Substitutions in a nanobody designed against a DinB-like protein

The target was a DinB-like domain-containing protein from Cytophagales: MNENLIPKEGEYAPYYGKYIEKIIGQDISKLLLNQIEEVRRYFESKGEESSGTAYGPGKWTAKEVLNHIIDTDRVMTFRAMCFARGEKASFPGFDQDIYVANSDANQVPLMNLLEDFEMSRYALVSMMKTLPQESFTRFGNASGHEVSVRALFHIMAGHTLHHLTILKERY

The starting design was a nanobody (VHH), numbered here sequentially rather than by an antibody scheme: QVQLQESGGGLVQPGGSLRLSCAASGSNLDIDFMGWYRQAPGKQRELVAAIFYDGDTLYADSVKGRFTISRDNAKNTVYLQMNSLKPEDTAVYYCTAFDSVTHNLYWGQGTQVTVSS

Predicted starting complex, target first:
């Protein structure tokens, strides 16, 4: 267990607290990789056609949820890289509804989305291996909140767990 | 798609009290986190208090024991009872709400709280 990778209270915006609480104390690199298979198993059991449906009016389809997970991973990985490099600029948030609406995710083959998720997760864990140990505790500013590099990796894992729970319970 | 309506701000003497309220409106909301941030002139916006759907609360150290946050989940409304107000509590107070399904973060337009003699 590398305690340098475990964020403390105050290293992330408060609304991420429930995400991090669910996964704190686990080996974050292993968790991020293990989620590749957990996501694949859910979607393989659901299938292409069923993944294009939502559980109610105005809700994303399961494929749109997967696309959102991938988008979020990319944004948070980019932030983690920049903040590890000492970036001091404040980064804006992003509008998830607009991103999903413009993704046309329901027209993308499910296998392509799953591959994109897998490759994205390998890339972010690969990047983690290149980061200097001291950089994991560095802070940056995004969406008006200070966040540490190590907290961003936990947010990504917690975010995926949150959505996977919703997918299993409601979709 | 979600709108936040704040109320309850105003001018109050030191030691006085105010109660802020904020209602989230929209269809099919799943609001997990609601809270209040404040911003004084020339300063960064800071968390004041927050409450999760399950009732867990967070408070800034500067307001612990003086402020109480509560929520009505059926109405998607959050309340901030502010007691023993001090001049340093003077700020614009912003309601915020986080939809845990879409991960959209919403902000109100702000309500002014002024603590002055």
């Amino acid at each position: 267990m590398n305690e340098n990778l475990i964020p403390k209270e105050g290293e992330y915006a408060p609304y991420y607290g429930k995400y991090i609480e669910k996964i704190i104390g686990q080996d974050i690199s292993k968790l991020l990789l293990n989620q590749i298979e957990e996501v694949r198993r859910y979607f393989e059991s659901k299938g292409e056609e069923s993944s294009g449906t939502a559980y109610g009016p105005g809700k994303w389809t399961a494929k749109e949820v997967l696309n959102h997970i991938i988008d979020t991973d990319r944004v948070m990985t980019f932030r983690a890289m920049c903040f590890a490099r000492g970036e001091k600029a404040s980064f804006p948030g992003f509008d998830q509804d607009i991103y999903v609406a413009n993704s046309d995710a329901n027209q993308v083959p499910l296998m392509n989305l799953l591959e994109d998720f897998e490759m994205s997760r390998y890339a972010l864990v690969s990047m983690m291996k290149t980061l200097p140990q001291e950089s994991f505790t560095r802070f940056g500013n995004a969406s008006g909140h200070e966040v540490s590099v190590r907290a961003l990796f936990h947010i990504m894992a917690g975010h995926t767990l949150h959505h996977l729970t919703i997918l299993k319970e409601r979709y | 798609q979600v709108q936040l309506q704040e109320s309850g701000g105003g001018l109050v003497q030191p030691g006085g009290s105010l109660r802020l309220s904020c209602a989230a409106s929209g269809s099919n909301l799943d609001i997990d986190f609601m809270g209040w941030y404040r911003q004084a002139p020339g300063k960064q916006r800071e968390l004041v208090a927050a409450i999760f759907y399950d009732g867990d609360t967070l408070y800034a150290d500067s307001v612990k024991g003086r402020f109480t946050i509560s929520r009505d989940n059926a109405k998607n409304t959050v309340y901030l009872q502010m007691n023993s107000l001090k001049p340093e509590d003077t700020a614009v107070y912003y309601c915020t709400a986080f939809d845990s399904v879409t991960h959209n973060l919403y902000w109100g337009q702000g309500t002014q709280v002024t603590v002055s003699s």

The target site included a helical stretch bearing Pro14, Tyr15, Lys18 and Tyr19, the histidines His68, His145, His159, His162 and His163, and loop residues Lys59 and Trp60. No design was made or assayed, so all structures and binding effects are predictions. Each candidate introduced binder substitutions into the working design, the best so far, and was compared with it.

Candidate 1 carried T102W in CDR3, where threonine packed against target Trp60. Predicted affinity was lower, and no reliable binding pose emerged. The indole may have been too bulky for this position.

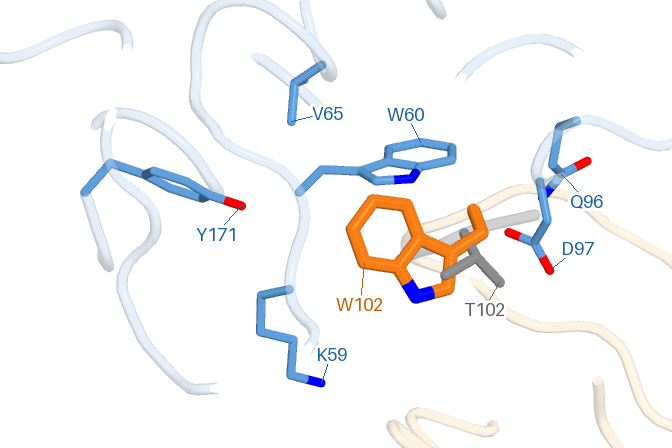
T102W near target Lys59, Trp60, Gln96 and Asp97, with the old side chain in gray, the new one in orange and target residues in blue. These views use one predicted model apiece and draw its polar contacts as dashes; only those that persist from model to model count as bonds in the text.

Candidate 2, F33M, replaced a CDR1 phenylalanine that rested on target Pro14 and Tyr15. It came out behind in the prediction, and its placement on the target was uncertain. A flexible methionine may be a poor substitute for a flat ring against two cyclic side chains.

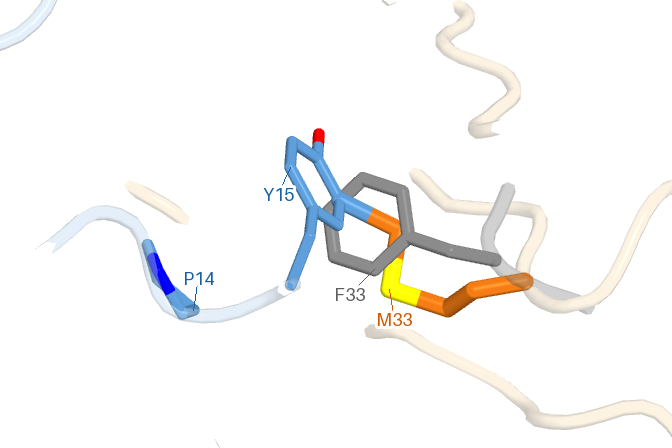
F33M beside target Pro14 and Tyr15.

Candidate 3 combined F52H in CDR2 with S100D in CDR3. Phe52 had packed against target Lys18, and Ser100 made a backbone hydrogen bond with target His162. The pair was predicted to be deleterious. With no dependable model of the complex, neither substitution could be singled out.

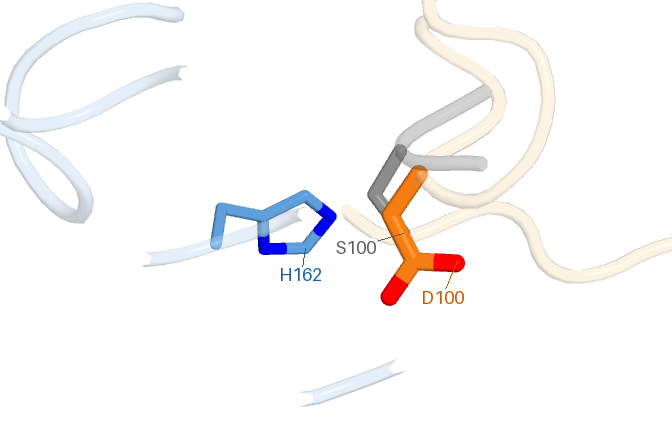
S100D beside target His162.

In candidate 4, F33I and F52H replaced the phenylalanines lying against target Pro14, Tyr15 and Lys18. Predicted affinity was lower, and the binding mode was unresolved. Both changes reduced the nonpolar surface offered to this helix, a possible shared cause.

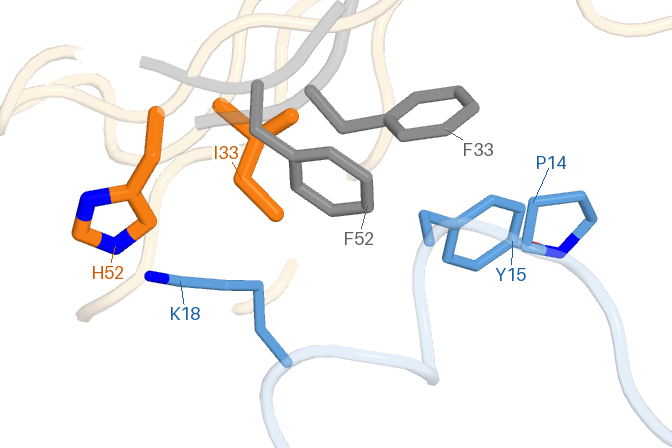
F33I and F52H near target Pro14, Tyr15 and Lys18.

Candidate 5 paired S100D, at the backbone contact with target His162, with N104K, at a CDR3 asparagine hydrogen-bonded to target Asp97. It came out behind in the prediction. Lysine could in principle pair with Asp97, but the model was too uncertain to show this or to separate the two effects.

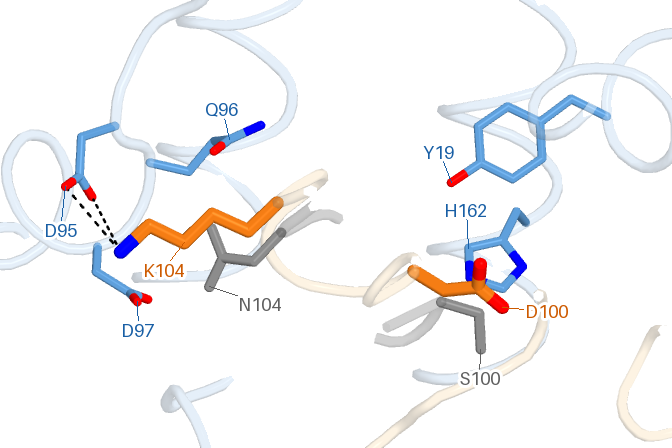
S100D and N104K near target Tyr19, Asp95, Asp97 and His162.

Candidate 6, F98V, altered a CDR3 residue that packed against target Tyr15. The substitution was predicted to be deleterious and yielded no trustworthy pose. Valine was probably too short to replace the ring contact. The starting sequence remained the working design.

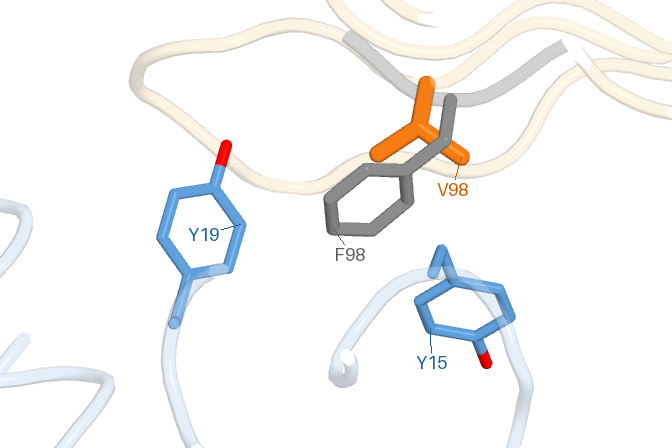
F98V near target Tyr15 and Tyr19.

Candidate 7 carried N28A in CDR1 and H103D in CDR3. Asn28 made a backbone hydrogen bond with target Lys59, while His103 hydrogen-bonded to target Tyr19, His68 and His159 and packed among Tyr19, His159 and His163. Predicted affinity was much higher, and both substitutions were carried forward.

Ala28 kept the backbone bond and packed against Lys59. Asp103 retained the histidine's hydrogen-bond partners, added target His163, packed against His68 and made a backbone bond with target Gln96. A compact carboxylate plausibly suited this cluster of hydrogen-bond donors better than another imidazole, although this candidate alone could not apportion the gain.

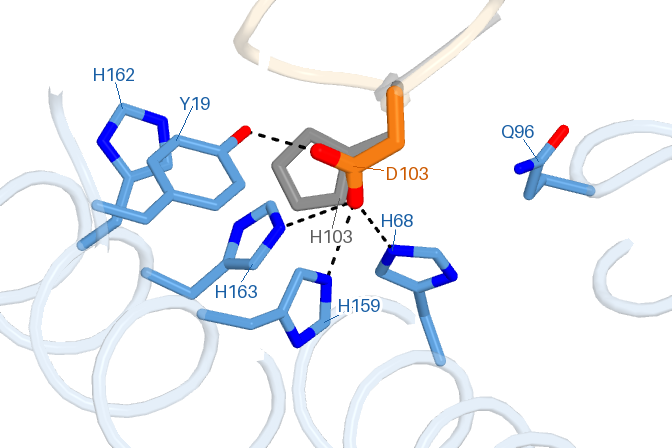
H103D among target Tyr19, His68, Gln96, His159, His162 and His163.

Candidate 8 combined F52Y, at the ring against target Lys18, with D103H, at the aspartate in the target's histidine cluster. It came out far behind in the prediction. Tyr52 kept the Lys18 contact and added a hydrogen bond to the backbone of target Pro14. His103, however, lacked the bonds to target His68 and His163, and binder Asp30 lost its salt bridge with target Arg170. The poorer network at position 103 was the likelier cause, though F52Y was not tried alone.

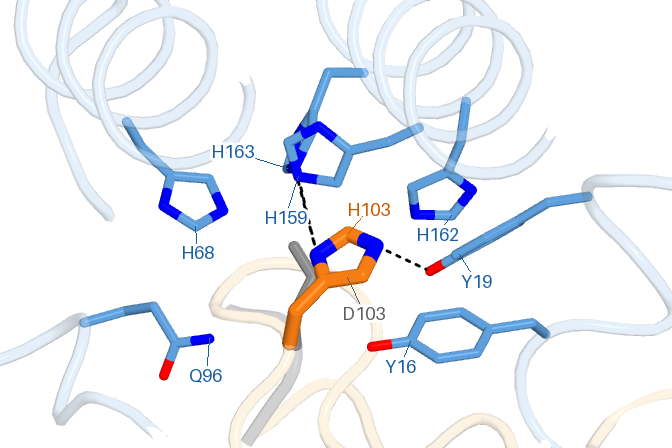
D103H among target Tyr19, His68, His159 and His163.

Candidate 9, D30F, replaced a CDR1 aspartate that formed salt bridges with target Lys59 and Arg170. It was predicted to be strongly deleterious. Phe30 found no stable partner, and new contacts from binder Leu29 and Ser100 evidently did not compensate. This basic patch appeared to call for a negative charge.

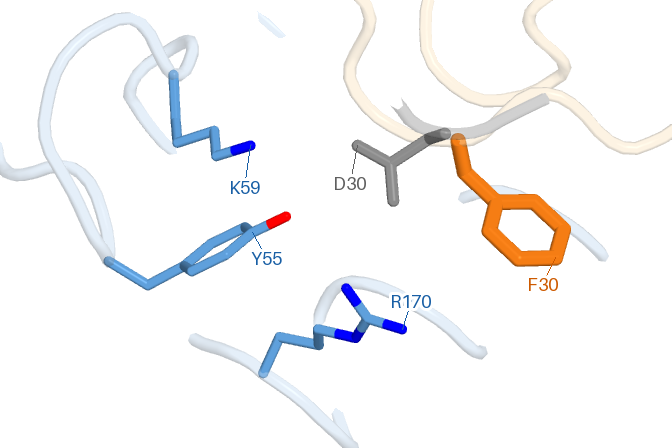
D30F near target Tyr55, Lys59 and Arg170.

Candidate 10 introduced F52P and D54Y in CDR2, where Phe52 packed against target Lys18 and Asp54 formed a salt bridge with it. Predicted affinity was much lower. Neither new residue held a contact, and binder Asp56 also lost its bridge to Lys18, although binder Asp32 gained one. The pair probably dismantled an arrangement that met both the lysine's aliphatic stem and its charged tip.

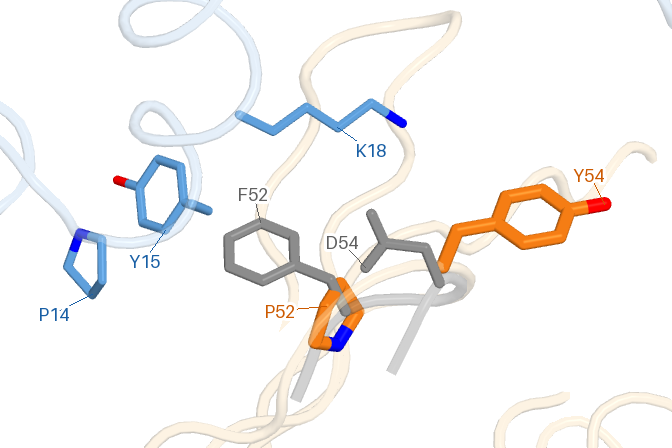
F52P and D54Y near target Pro14, Tyr15 and Lys18.

Candidate 11 carried A28N and S100D. Ala28 had packing and a backbone bond with target Lys59, and Ser100 had a backbone bond with target His162. The pair came out ahead in the prediction and entered the working design.

Both backbone bonds persisted, Asn28 packed against target Gly58 and Lys59, and Asp100 added packing against His162. Either change could have contributed. Restoring Asn28 showed that alanine was not needed for the earlier gain. S100D had also appeared in candidates 3 and 5, but with different partner substitutions and with histidine still at position 103.

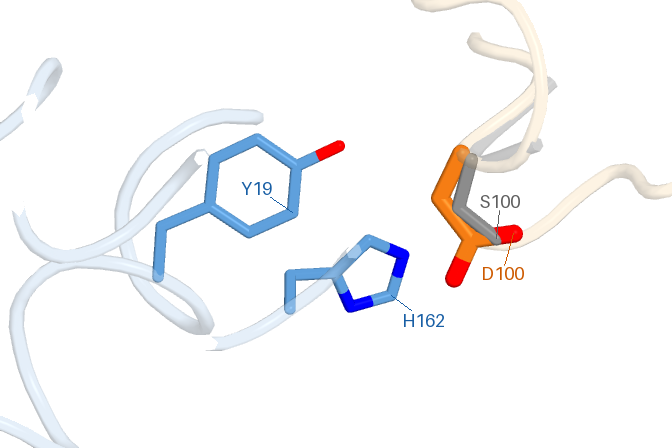
S100D near target Tyr19 and His162.

Candidate 12 combined D103H, at the aspartate bonded to target Tyr19 and the histidine cluster, with L105E, at a CDR3 leucine packed against target Tyr15. Predicted affinity was much lower. Glu105 kept that packing and hydrogen-bonded to target Tyr15 and His145, while binder framework residue Tyr37 lost its bond to His145. His103 again lacked the bonds to target His68 and His163, echoing candidate 8 and suggesting the same cause.

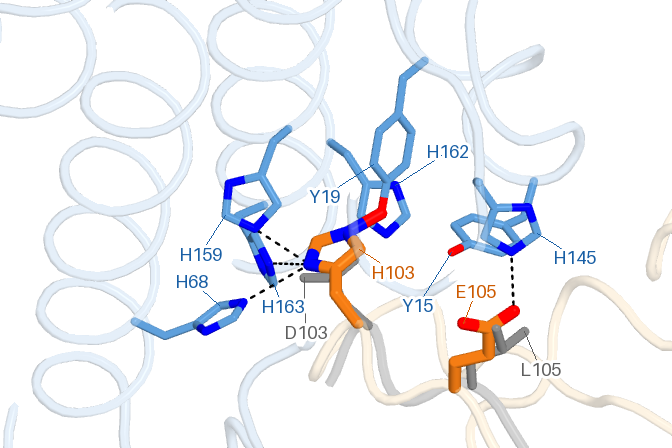
D103H and L105E near target Tyr15, Tyr19, His68, His145, His159 and His163.

Candidate 13, L105H, changed only the leucine against target Tyr15. It came out far behind in the prediction. His105 still packed against Tyr15, but the bond from binder Tyr37 to target His145 disappeared without replacement. The imidazole may have sacrificed leucine's hydrophobicity without gaining a polar partner.

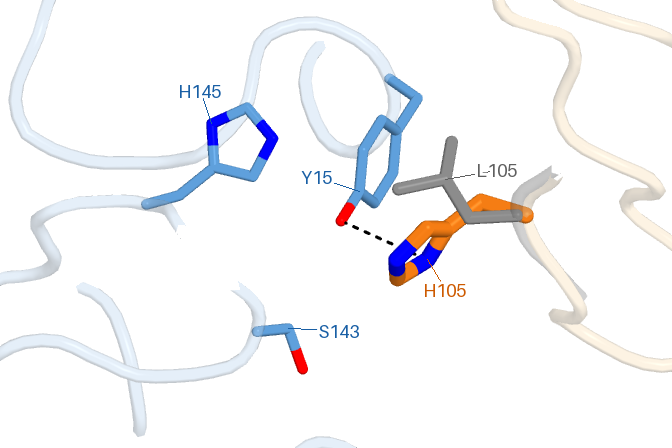
L105H near target Tyr15, Ser143 and His145.

Candidate 14, L105E, changed the same Tyr15-facing leucine on its own. It was predicted to be beneficial and became the working design. Glu105 packed against target Tyr15 and took over from binder Tyr37 in hydrogen-bonding to target His145, while binder Phe52 gained contact with Tyr15. Glutamate probably succeeded by offering both methylene groups for packing and a carboxylate for the histidine. Candidate 12 differed from this sequence only by D103H, which isolated that substitution as the source of its large predicted loss.

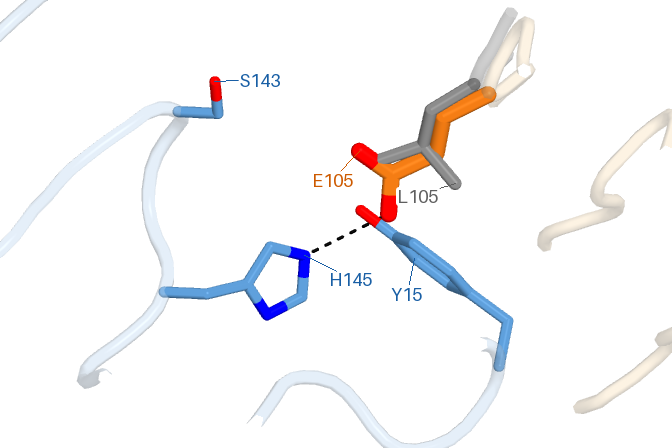
L105E near target Tyr15, Ser143 and His145.

Candidate 15, F33S, replaced the CDR1 ring on target Pro14 and Tyr15. Predicted affinity was much lower. Ser33 made no lasting contact. Although new hydrogen bonds formed to target Tyr55 and Gln96, binder Asp103 lost its bond to target Tyr19 and binder Glu105 its bond to target His145. Together with the methionine and isoleucine variants, this suggested that the ring helped seat the whole interface.

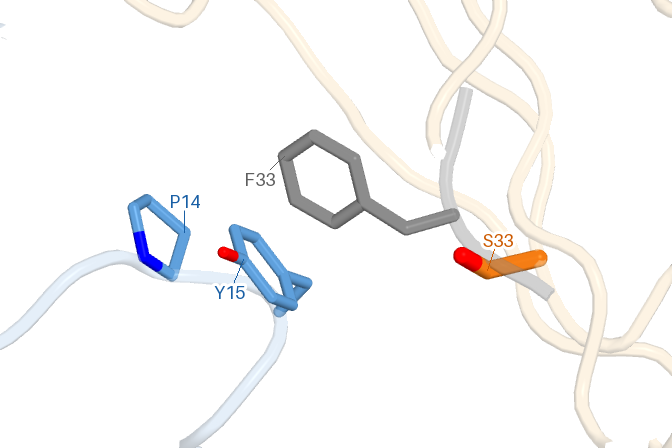
F33S beside target Pro14 and Tyr15.

Candidate 16, T102S, removed a methyl group from the CDR3 threonine against target Trp60. It was predicted to be roughly neutral and was not retained. Ser102 only grazed target Trp60, Gln96 and Asp97, so the threonine's packing probably contributed little.

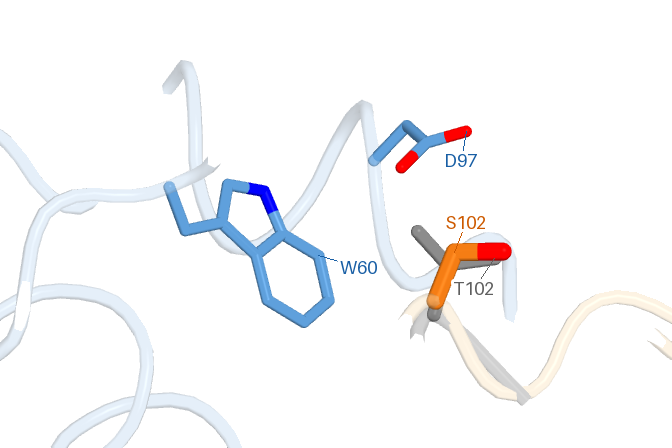
T102S near target Trp60 and Asp97.

The best design overall was candidate 14, which differed from the start by S100D, H103D and L105E. Its interface was modelled with confidence, and its predicted affinity was much higher than that of the starting design.

Its sequence was: QVQLQESGGGLVQPGGSLRLSCAASGSNLDIDFMGWYRQAPGKQRELVAAIFYDGDTLYADSVKGRFTISRDNAKNTVYLQMNSLKPEDTAVYYCTAFDDVTDNEYWGQGTQVTVSS

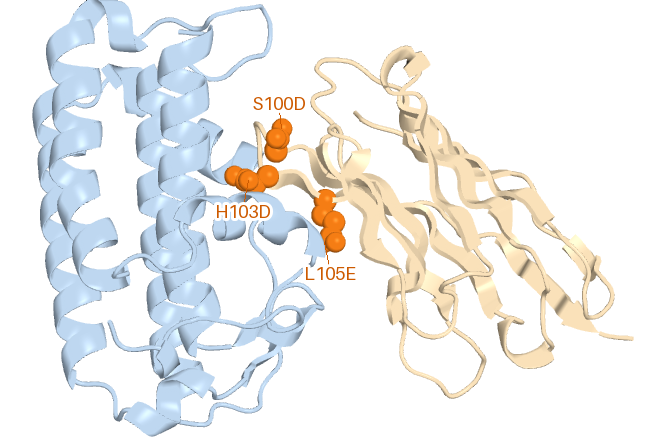
The final complex, with the target in pale blue, the binder in pale orange and the side chains changed by S100D, H103D and L105E as orange spheres.

For this target, the predictions favored acidic binder side chains facing histidines and basic residues. The best-supported choices were Asp103 among target Tyr19, His68, His159 and His163, Glu105 between target Tyr15 and His145, and Asp30 against target Lys59 and Arg170. They also favored keeping binder Phe33 and Phe98 on the target's Pro14 and Tyr15 surface. Binder Phe52 and Asp54 at target Lys18, and Asp100 at target His162, were supported only by paired substitutions.

Position 102 tolerated a small hydroxyl-bearing residue but not tryptophan. The predictions argued against histidine at binder positions 103 and 105, smaller nonaromatic residues at 33 and 98, and exchanging the charge at 30 for a hydrophobic ring.